# A nanobody against a MoaD/ThiS family protein

The target was a MoaD/ThiS family protein from Anaerotruncus colihominis.

Target sequence: MGTDCNVTLRASCANQPDELHVYSRQVAKGILLLELLKRLALEEPFVQEFLFNPAEGRLYPYHLLIWKDRMLLPRELDQFIIMQPELELKIVPFVSGG

Starting nanobody, numbered sequentially along the chain: QVQLVESGGGLVQAGGSLRLSCTASGRTSSIILVAWFRQAPGKEREFLATVRWSNGFTYYMDSVKGRFTISRDKGKNTVYLQMDSLKPEDTAVYYCTAVVYDGTLYDYWGQGTQVTVSS

Co-folded model of the target and the binder:
Amino acid sequence: MGTDCNVTLRASCANQPDELHVYSRQVAKGILLLELLKRLALEEPFVQEFLFNPAEGRLYPYHLLIWKDRMLLPRELDQFIIMQPELELKIVPFVSGG
Amino acid sequence: QVQLVESGGGLVQAGGSLRLSCTASGRTSSIILVAWFRQAPGKEREFLATVRWSNGFTYYMDSVKGRFTISRDKGKNTVYLQMDSLKPEDTAVYYCTAVVYDGTLYDYWGQGTQVTVSS
């Protein structure tokens, strides 16, 4: 069994920007972030509906994916390899109400 | 396709100011946001700030909040980064990036502009 990574995703969606949703998963070291997000969307209806489109492999428009001091761009999702024992990610809605 | 050209970089003393520009061309109607990043030698790319194209709403990283201001001029297809109170640690190549929605999301990058802050 390979070394696992604990991933925590703290997310708010544009429809409910003040409500924080937290998802935690243990994954094998070396999996792509894209694959984790696809899996999470398939397992969590809220993620699939409001945050991440698994068929397109992309966040829905007006959501920022933040890791530390980085904003991860659409094409970076299949380039980000999860190697950290603890990985914390944020999805932040990028909208004005309305 | 969107093309981005940064300008306004240069050499400035600590405590000084610079204004960077990022001009978009091509299929600019599909741009949803423009962001500024920077990369210093030997460091990973750092996200600084972004502006939503349609309404000018902004988001800043804490490291630059209060010192940097992002804005856009839709008539000129241009995004600005006003950088005040510059420090030597702000020395980096600054990049603008556009995220475009056309059935799915795409990102496009500028070539970068060098900012050097001396003491």
């Amino acid at each position: 069994m390979g070394t696992d990574c604990n991933v925590t995703l703290r997310a708010s969606c544009a429809n409910q920007p003040d409500e924080l949703h937290v998802y935690s998963r243990q994954v094998a070291k070396g999996i792509l972030l894209l694959e984790l997000l696809k899996r999470l969307a398939l397992e969590e209806p809220f993620v699939q509906e409001f945050l991440f489109n698994p068929a397109e492999g992309r966040l829905y428009p007006y959501h920022l994916l933040i890791w530390k001091d980085r904003m991860l761009l659409p094409r970076e999702l299949d380039q980000f390899i999860i190697m950290q024992p603890e990985l914390e990610l944020k999805i932040v809605p990028f909208v004005s109400g309305g | 396709q969107v093309q981005l050209v940064e300008s306004g970089g240069g050499l400035v003393q600590a405590g000084g100011s610079l204004r960077l520009s990022c001009t978009a061309s091509g299929r600019t109607s599909s741009i949803i946001l423009v962001a500024w990043f920077r990369q210093a030698p030997g460091k990973e790319r750092e996200f600084l700030a972004t502006v939503r194209w349609s309404n000018g709403f902004t988001y800043y990283m804490d490291s630059v909040k209060g010192r940097f201001t992002i804005s856009r001029d839709k008539g000129k297809n241009t995004v600005y980064l006003q950088m005040d109170s510059l420090k030597p640690e702000d020395t980096a190549v600054y990049y603008c990036t556009a995220v475009v929605y056309d059935g799915t999301l795409y990102d496009y990058w500028g070539q970068g502009t060098q900012v050097t802050v001396s003491s």

All structures and changes in binding described here were computed, not measured.

## The CDR loops along the target's surface

As a variant of the starting nanobody, the mutant with Phe57→Met in CDR2 and Thr104→Ser in CDR3 was predicted to be a weaker binder. Phe57 had rested on the target's Phe94, Val95 and Ser96, near the C terminus, while Thr104 only grazed the target's Glu56 and Arg58. The mutant could not be placed reliably. Trading a flat ring for a flexible chain seemed the likelier cost, but this pair alone could not establish that.

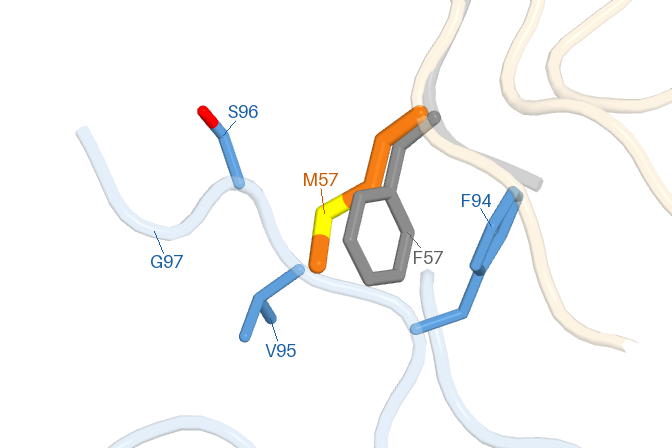
Phe57→Met beside the target's Phe94, Val95, Ser96 and Gly97, with the old side chain gray, the new one orange and target residues blue. Only one of the repeated predictions is pictured each time, with dashes for its possible hydrogen bonds; the text counts only contacts that most of the models share.

Tyr101→Trp in CDR3 was expected to lower affinity. The tyrosine had lain against the target's Pro61, a common pairing for an aromatic ring. No dependable complex emerged with tryptophan, whose larger indole may not have fitted the same space.

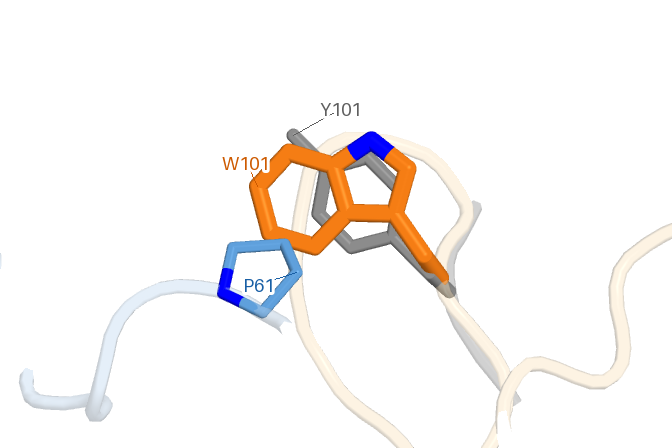
Tyr101→Trp next to the target's Pro61.

Introducing Val99→Ala and Tyr106→Lys together in CDR3 gave much looser predicted binding. Val99 had packed against the target's helical Pro74, which Tyr106 also brushed. Both replacements plausibly took nonpolar cover from that proline, but the mutant's placement was uncertain and their effects could not be separated.

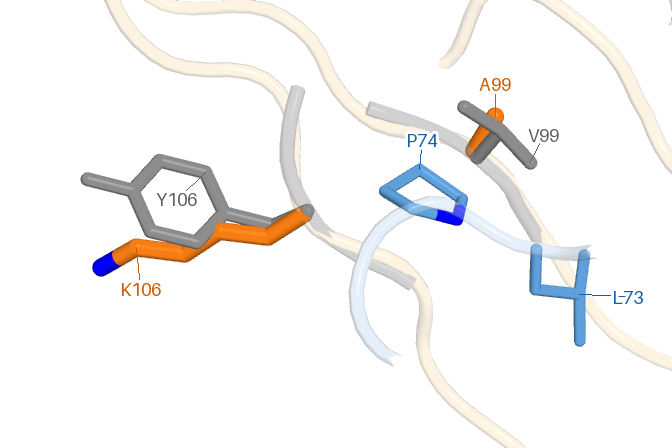
Val99→Ala and Tyr106→Lys laid onto the parent's pose, with the target's Leu73 and Pro74.

The Thr104→Tyr mutant was modelled as a far weaker binder than the parent sequence, which was still the starting nanobody. Threonine had hardly reached the target's Glu56 and Arg58, so there was little contact to lose. With no reliable pose to inspect, I could only infer that the bulky ring crowded this edge or disturbed CDR3.

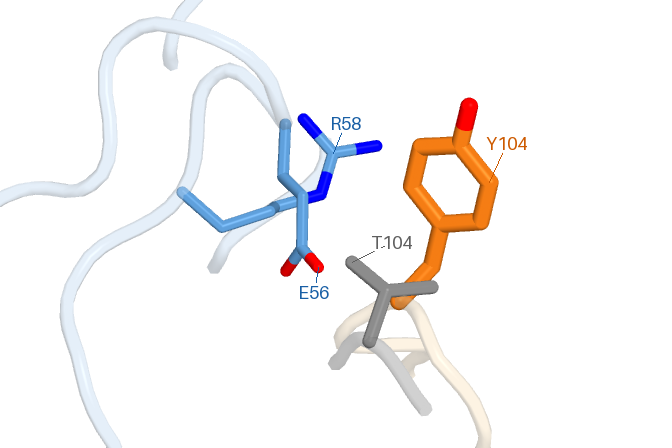
Thr104→Tyr near the target's Glu56 and Arg58.

Ile32→Ala in CDR1 was expected to reduce affinity. Isoleucine had leaned on the target's Pro61 and Tyr62. The mutant had no well-defined position on the target, and a lone methyl group was probably too short to cover those rings.

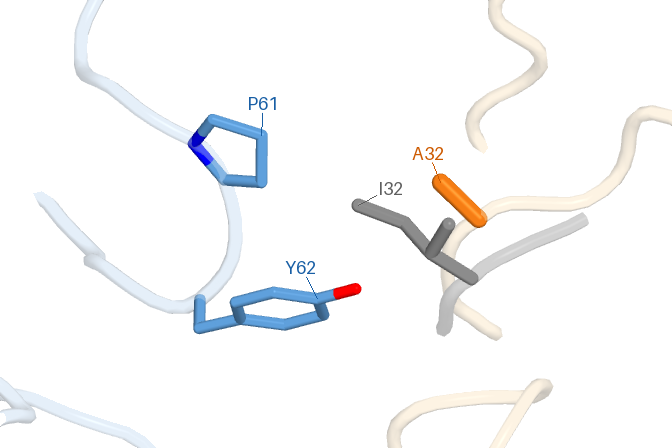
Ile32→Ala beside the target's Pro61 and Tyr62.

With Thr104→Ser alone, predicted binding held steady, and the parent sequence was kept. Serine skimmed the target's Glu56 and Arg58 just as threonine had, so a small hydroxyl side chain seemed sufficient here. This also pointed to Phe57→Met as the costly half of the first mutant.

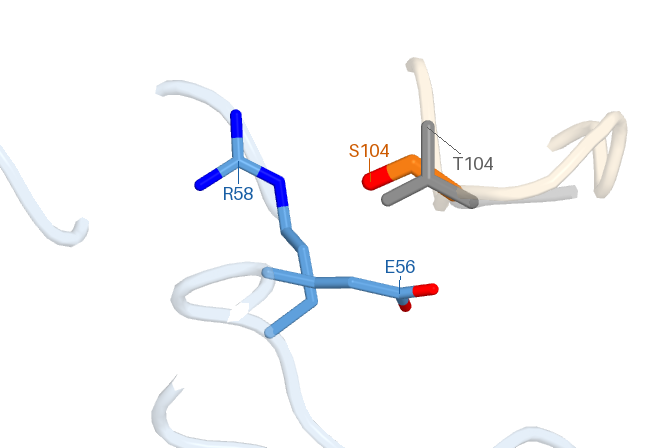
Thr104→Ser near the target's Glu56 and Arg58.

## The hydrophobic face and the neighbouring helix

A mutant combining Tyr59→Phe in CDR2 with Leu105→Ile in CDR3 was predicted to be a much weaker binder. Tyr59 had covered the target's strand residues Leu64 and Val92, along with Phe94. Leu105 had packed on the target's Arg58 and Pro74 and made a backbone hydrogen bond to Arg58. Both replacements looked conservative, one removing a hydroxyl and the other moving a branch closer to the backbone, yet no convincing complex formed. The pair did not reveal which was responsible.

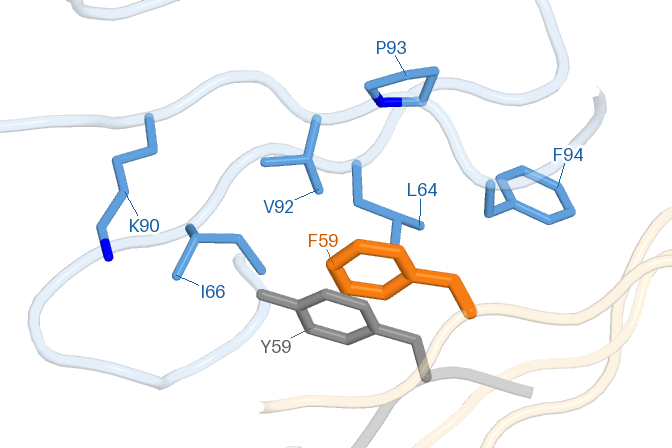
Tyr59→Phe among the target's Leu64, Ile66, Lys90, Val92, Pro93 and Phe94.

Leu33→Phe in CDR1 together with Asp107→Tyr in CDR3 was expected to lower affinity sharply. Leu33 had touched the target's Phe94. Asp107 had sat against the target's Leu73, Pro74 and Arg75, forming a salt bridge with the arginine and a hydrogen bond to its backbone. The mutant's pose was unresolved. Tyrosine could not supply the negative charge, although extra bulk at position 33 may also have mattered.

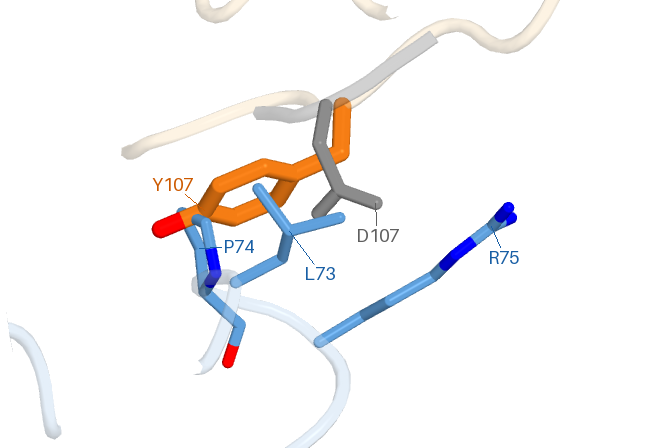
Asp107→Tyr laid onto the parent's pose, with the target's Leu73, Pro74 and Arg75.

Introducing Thr97→Val at the base of CDR3 left predicted binding about the same, and it was not carried forward. The two residues have nearly the same shape, and both packed against the target's Leu73. The hydroxyl apparently mattered little there.

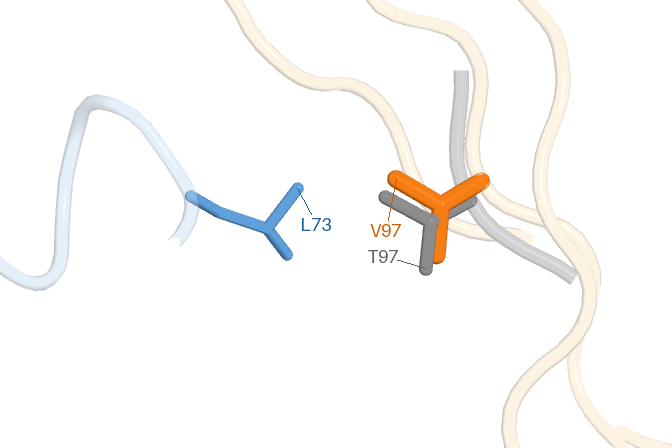
Thr97→Val against the target's Leu73.

The mutant with Leu33→Met in CDR1 and Thr58→Trp in CDR2 was predicted to be a far stronger binder, and it became the parent sequence. Where leucine had reached only the target's Phe94, the longer, more flexible methionine also met Leu64 and Met71. Thr58 had scarcely touched Phe94, whereas Trp58 lay on the target's Val95 and Gly97 and formed a backbone-to-backbone hydrogen bond with Val95. Either fuller packing in the hydrophobic patch or a better hold on the C-terminal tail could have produced the gain, and neither replacement was tested alone.

The surrounding interface shifted too. The binder's Phe57 picked up the target's Tyr62, and framework Met61 reached the target's Ile66. Meanwhile the binder's Ile32 left Tyr62, its Phe37 left Leu73, and its Glu44 lost a salt bridge to the target's Arg70.

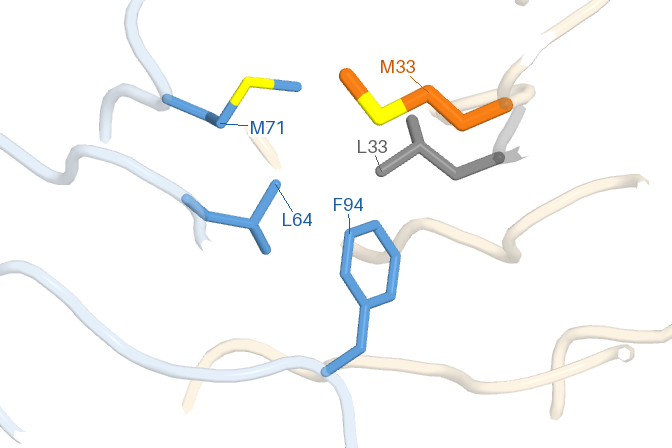
Leu33→Met with the target's Leu64, Met71 and Phe94.

## The aromatic side chains and the helix edge

Tyr101→Phe in CDR3 was expected to leave the new parent's affinity intact, and tyrosine was retained. In this complex Tyr101 rested on the target's Arg58, which phenylalanine only brushed. That contact seemed to count for little. Read alongside the tryptophan mutant, this suggested that ring size mattered more than the hydroxyl.

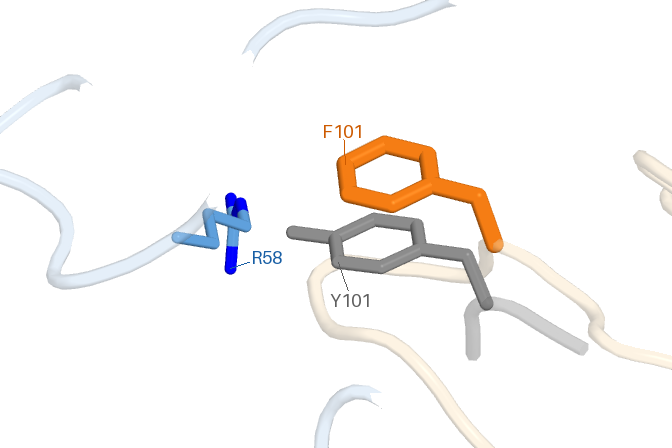
Tyr101→Phe beside the target's Arg58.

Introducing Phe57→Val in CDR2 gave much looser predicted binding. Valine still touched the target's Phe94, Val95 and Ser96 but no longer reached Tyr62. Next door, the binder's Trp58 lost both its packing and its backbone hydrogen bond with Val95, and Met61 came away from the target's Ile66. The binder's Ile32 regained Tyr62, and its Phe37 gained the target's Met71 and Leu73, evidently without compensating. As the earlier methionine had hinted, an aromatic ring seemed important here, perhaps because it braced CDR2 against the tail.

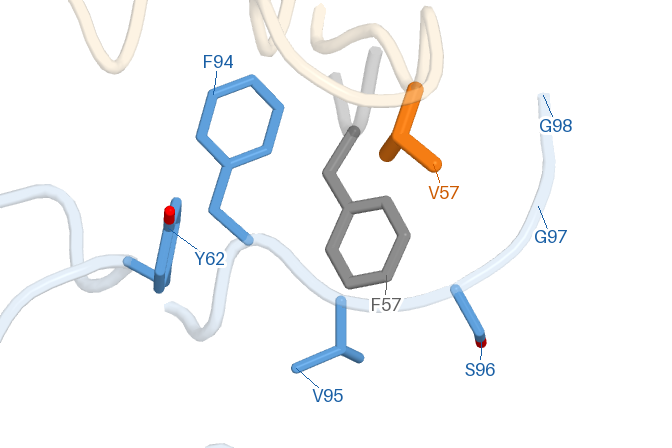
Phe57→Val with the target's Tyr62, Phe94, Val95, Ser96, Gly97 and Gly98.

The Asp107→Thr mutant was modelled as a far weaker binder than the parent sequence. Aspartate had packed on the target's Leu73 and Arg75 and paired with the arginine's positive charge. No trustworthy pose remained with neutral threonine. Because this was a single replacement, it argued strongly that the salt bridge helped anchor CDR3.

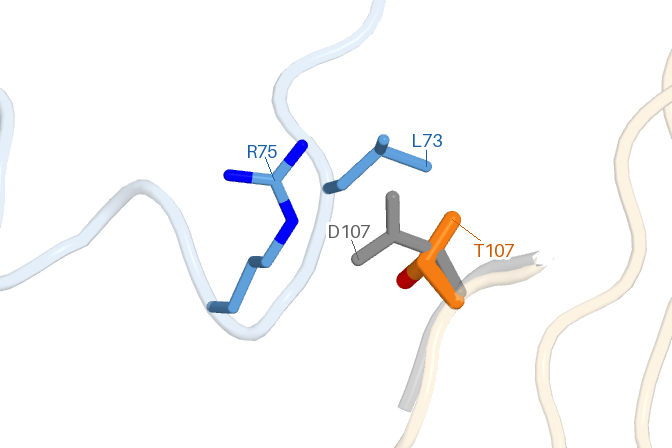
Asp107→Thr laid onto the parent's pose, with the target's Leu73 and Arg75.

Tyr59→Phe by itself was expected to preserve affinity, and the parent sequence stayed as it was. Phenylalanine covered the target's Leu64 and Val92 as tyrosine had, so the hydroxyl appeared dispensable on this nonpolar surface. That cast suspicion on Leu105→Ile in the earlier pair, though the parent had changed since then.

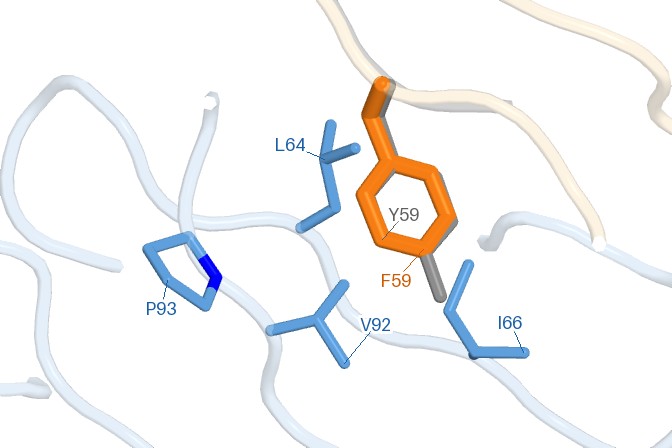
Tyr59→Phe over the target's Leu64, Ile66, Val92 and Pro93.

With Tyr59→Ser and Asp107→Ser together, predicted binding was far looser. The first removed the ring from the target's Leu64 and Val92, and the second removed the charge facing the target's Arg75. The mutant could not be positioned with any certainty. Since a neutral residue at 107 had already been so costly, this said little about serine at 59.

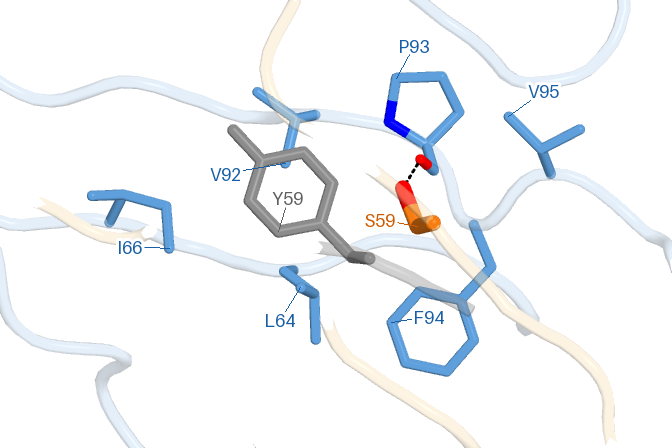
Tyr59→Ser with the target's Leu64, Ile66, Val92, Pro93, Phe94 and Val95.

## CDR3 at the helix and CDR2 at the tail

The Leu105→Lys mutant was predicted to be a stronger binder, and it became the parent sequence. Leucine had packed on the target's Pro74, whereas lysine made no persistent contact with the target. Instead, the binder's neighbouring Tyr106 settled onto Pro74 and Arg75. The benefit was probably indirect: a flexible, solvent-friendly side chain may have let CDR3 bring the tyrosine to the helix, which a stiffer, hydrophobic isoleucine might not have allowed.

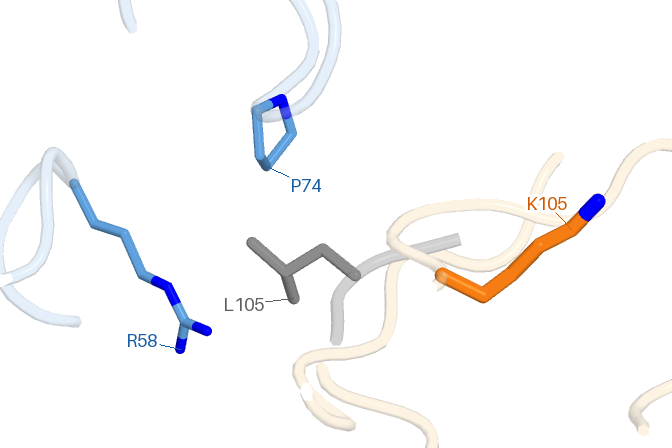
Leu105→Lys near the target's Arg58 and Pro74.

Gly56→Asn in CDR2 was expected to raise affinity, and it was carried forward. Glycine had made no lasting contact with the target. Asn56 hydrogen-bonded to the backbone of the target's Gly97 through both its main chain and its side chain. A glycine-rich tail offers mostly backbone to bind, which suits a small amide, and these bonds plausibly extended the hold begun at Trp58.

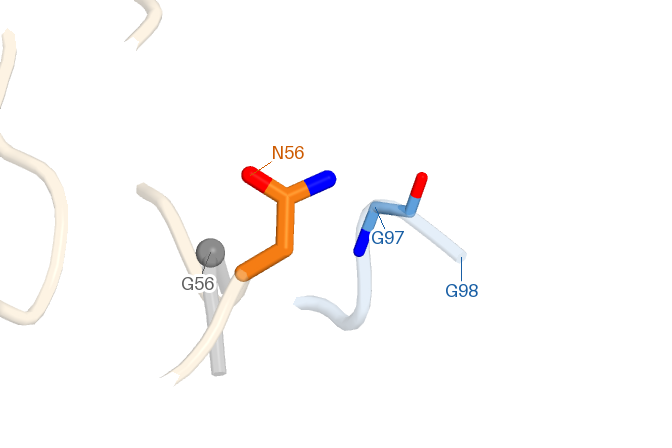
Gly56→Asn beside the target's Gly97 and Gly98.

## What this target wants from a binder

The best design carried Leu33→Met, Gly56→Asn, Thr58→Trp and Leu105→Lys. It was predicted to bind far more strongly than the starting nanobody, and its interface was modelled with confidence.

Final sequence: QVQLVESGGGLVQAGGSLRLSCTASGRTSSIIMVAWFRQAPGKEREFLATVRWSNNFWYYMDSVKGRFTISRDKGKNTVYLQMDSLKPEDTAVYYCTAVVYDGTKYDYWGQGTQVTVSS

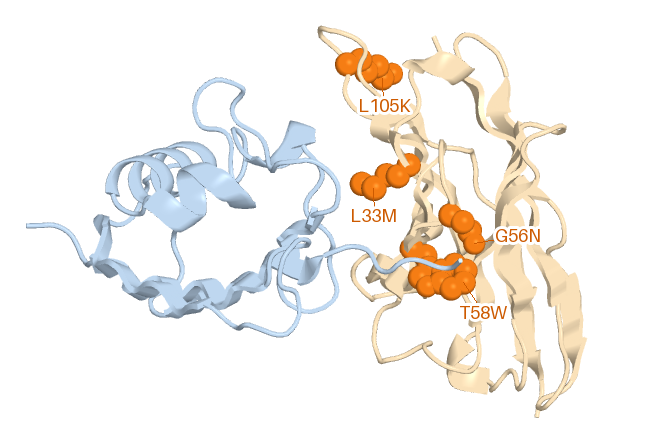
The whole final complex, with the target pale blue, the binder pale orange and the side chains that differ from the start as orange spheres.

The predictions favored broad nonpolar cover of the target's Leu64, Met71, Val92 and Phe94. In the binder, that meant methionine at 33 and either tyrosine or phenylalanine at 59. Framework Phe47, never varied, added packing on the target's Ile66, Arg70 and Met71 and a backbone hydrogen bond to Asp69.

Along the target's tail, they favored aromatic packing combined with hydrogen bonds to the backbone, supplied by the binder's Asn56, Phe57 and Trp58. The evidence for Trp58 and Met33 supported them only as a pair.

At the helix, they favored aspartate at binder position 107 opposite the target's Arg75, with Val99 and Tyr106 covering Pro74 and a flexible lysine at 105 staying clear of the interface.

The replacements to avoid, by these predictions, were neutral residues at binder position 107, nonaromatic residues at 57, and, as tested in the starting nanobody, alanine at 32, tryptophan at 101 and tyrosine at 104.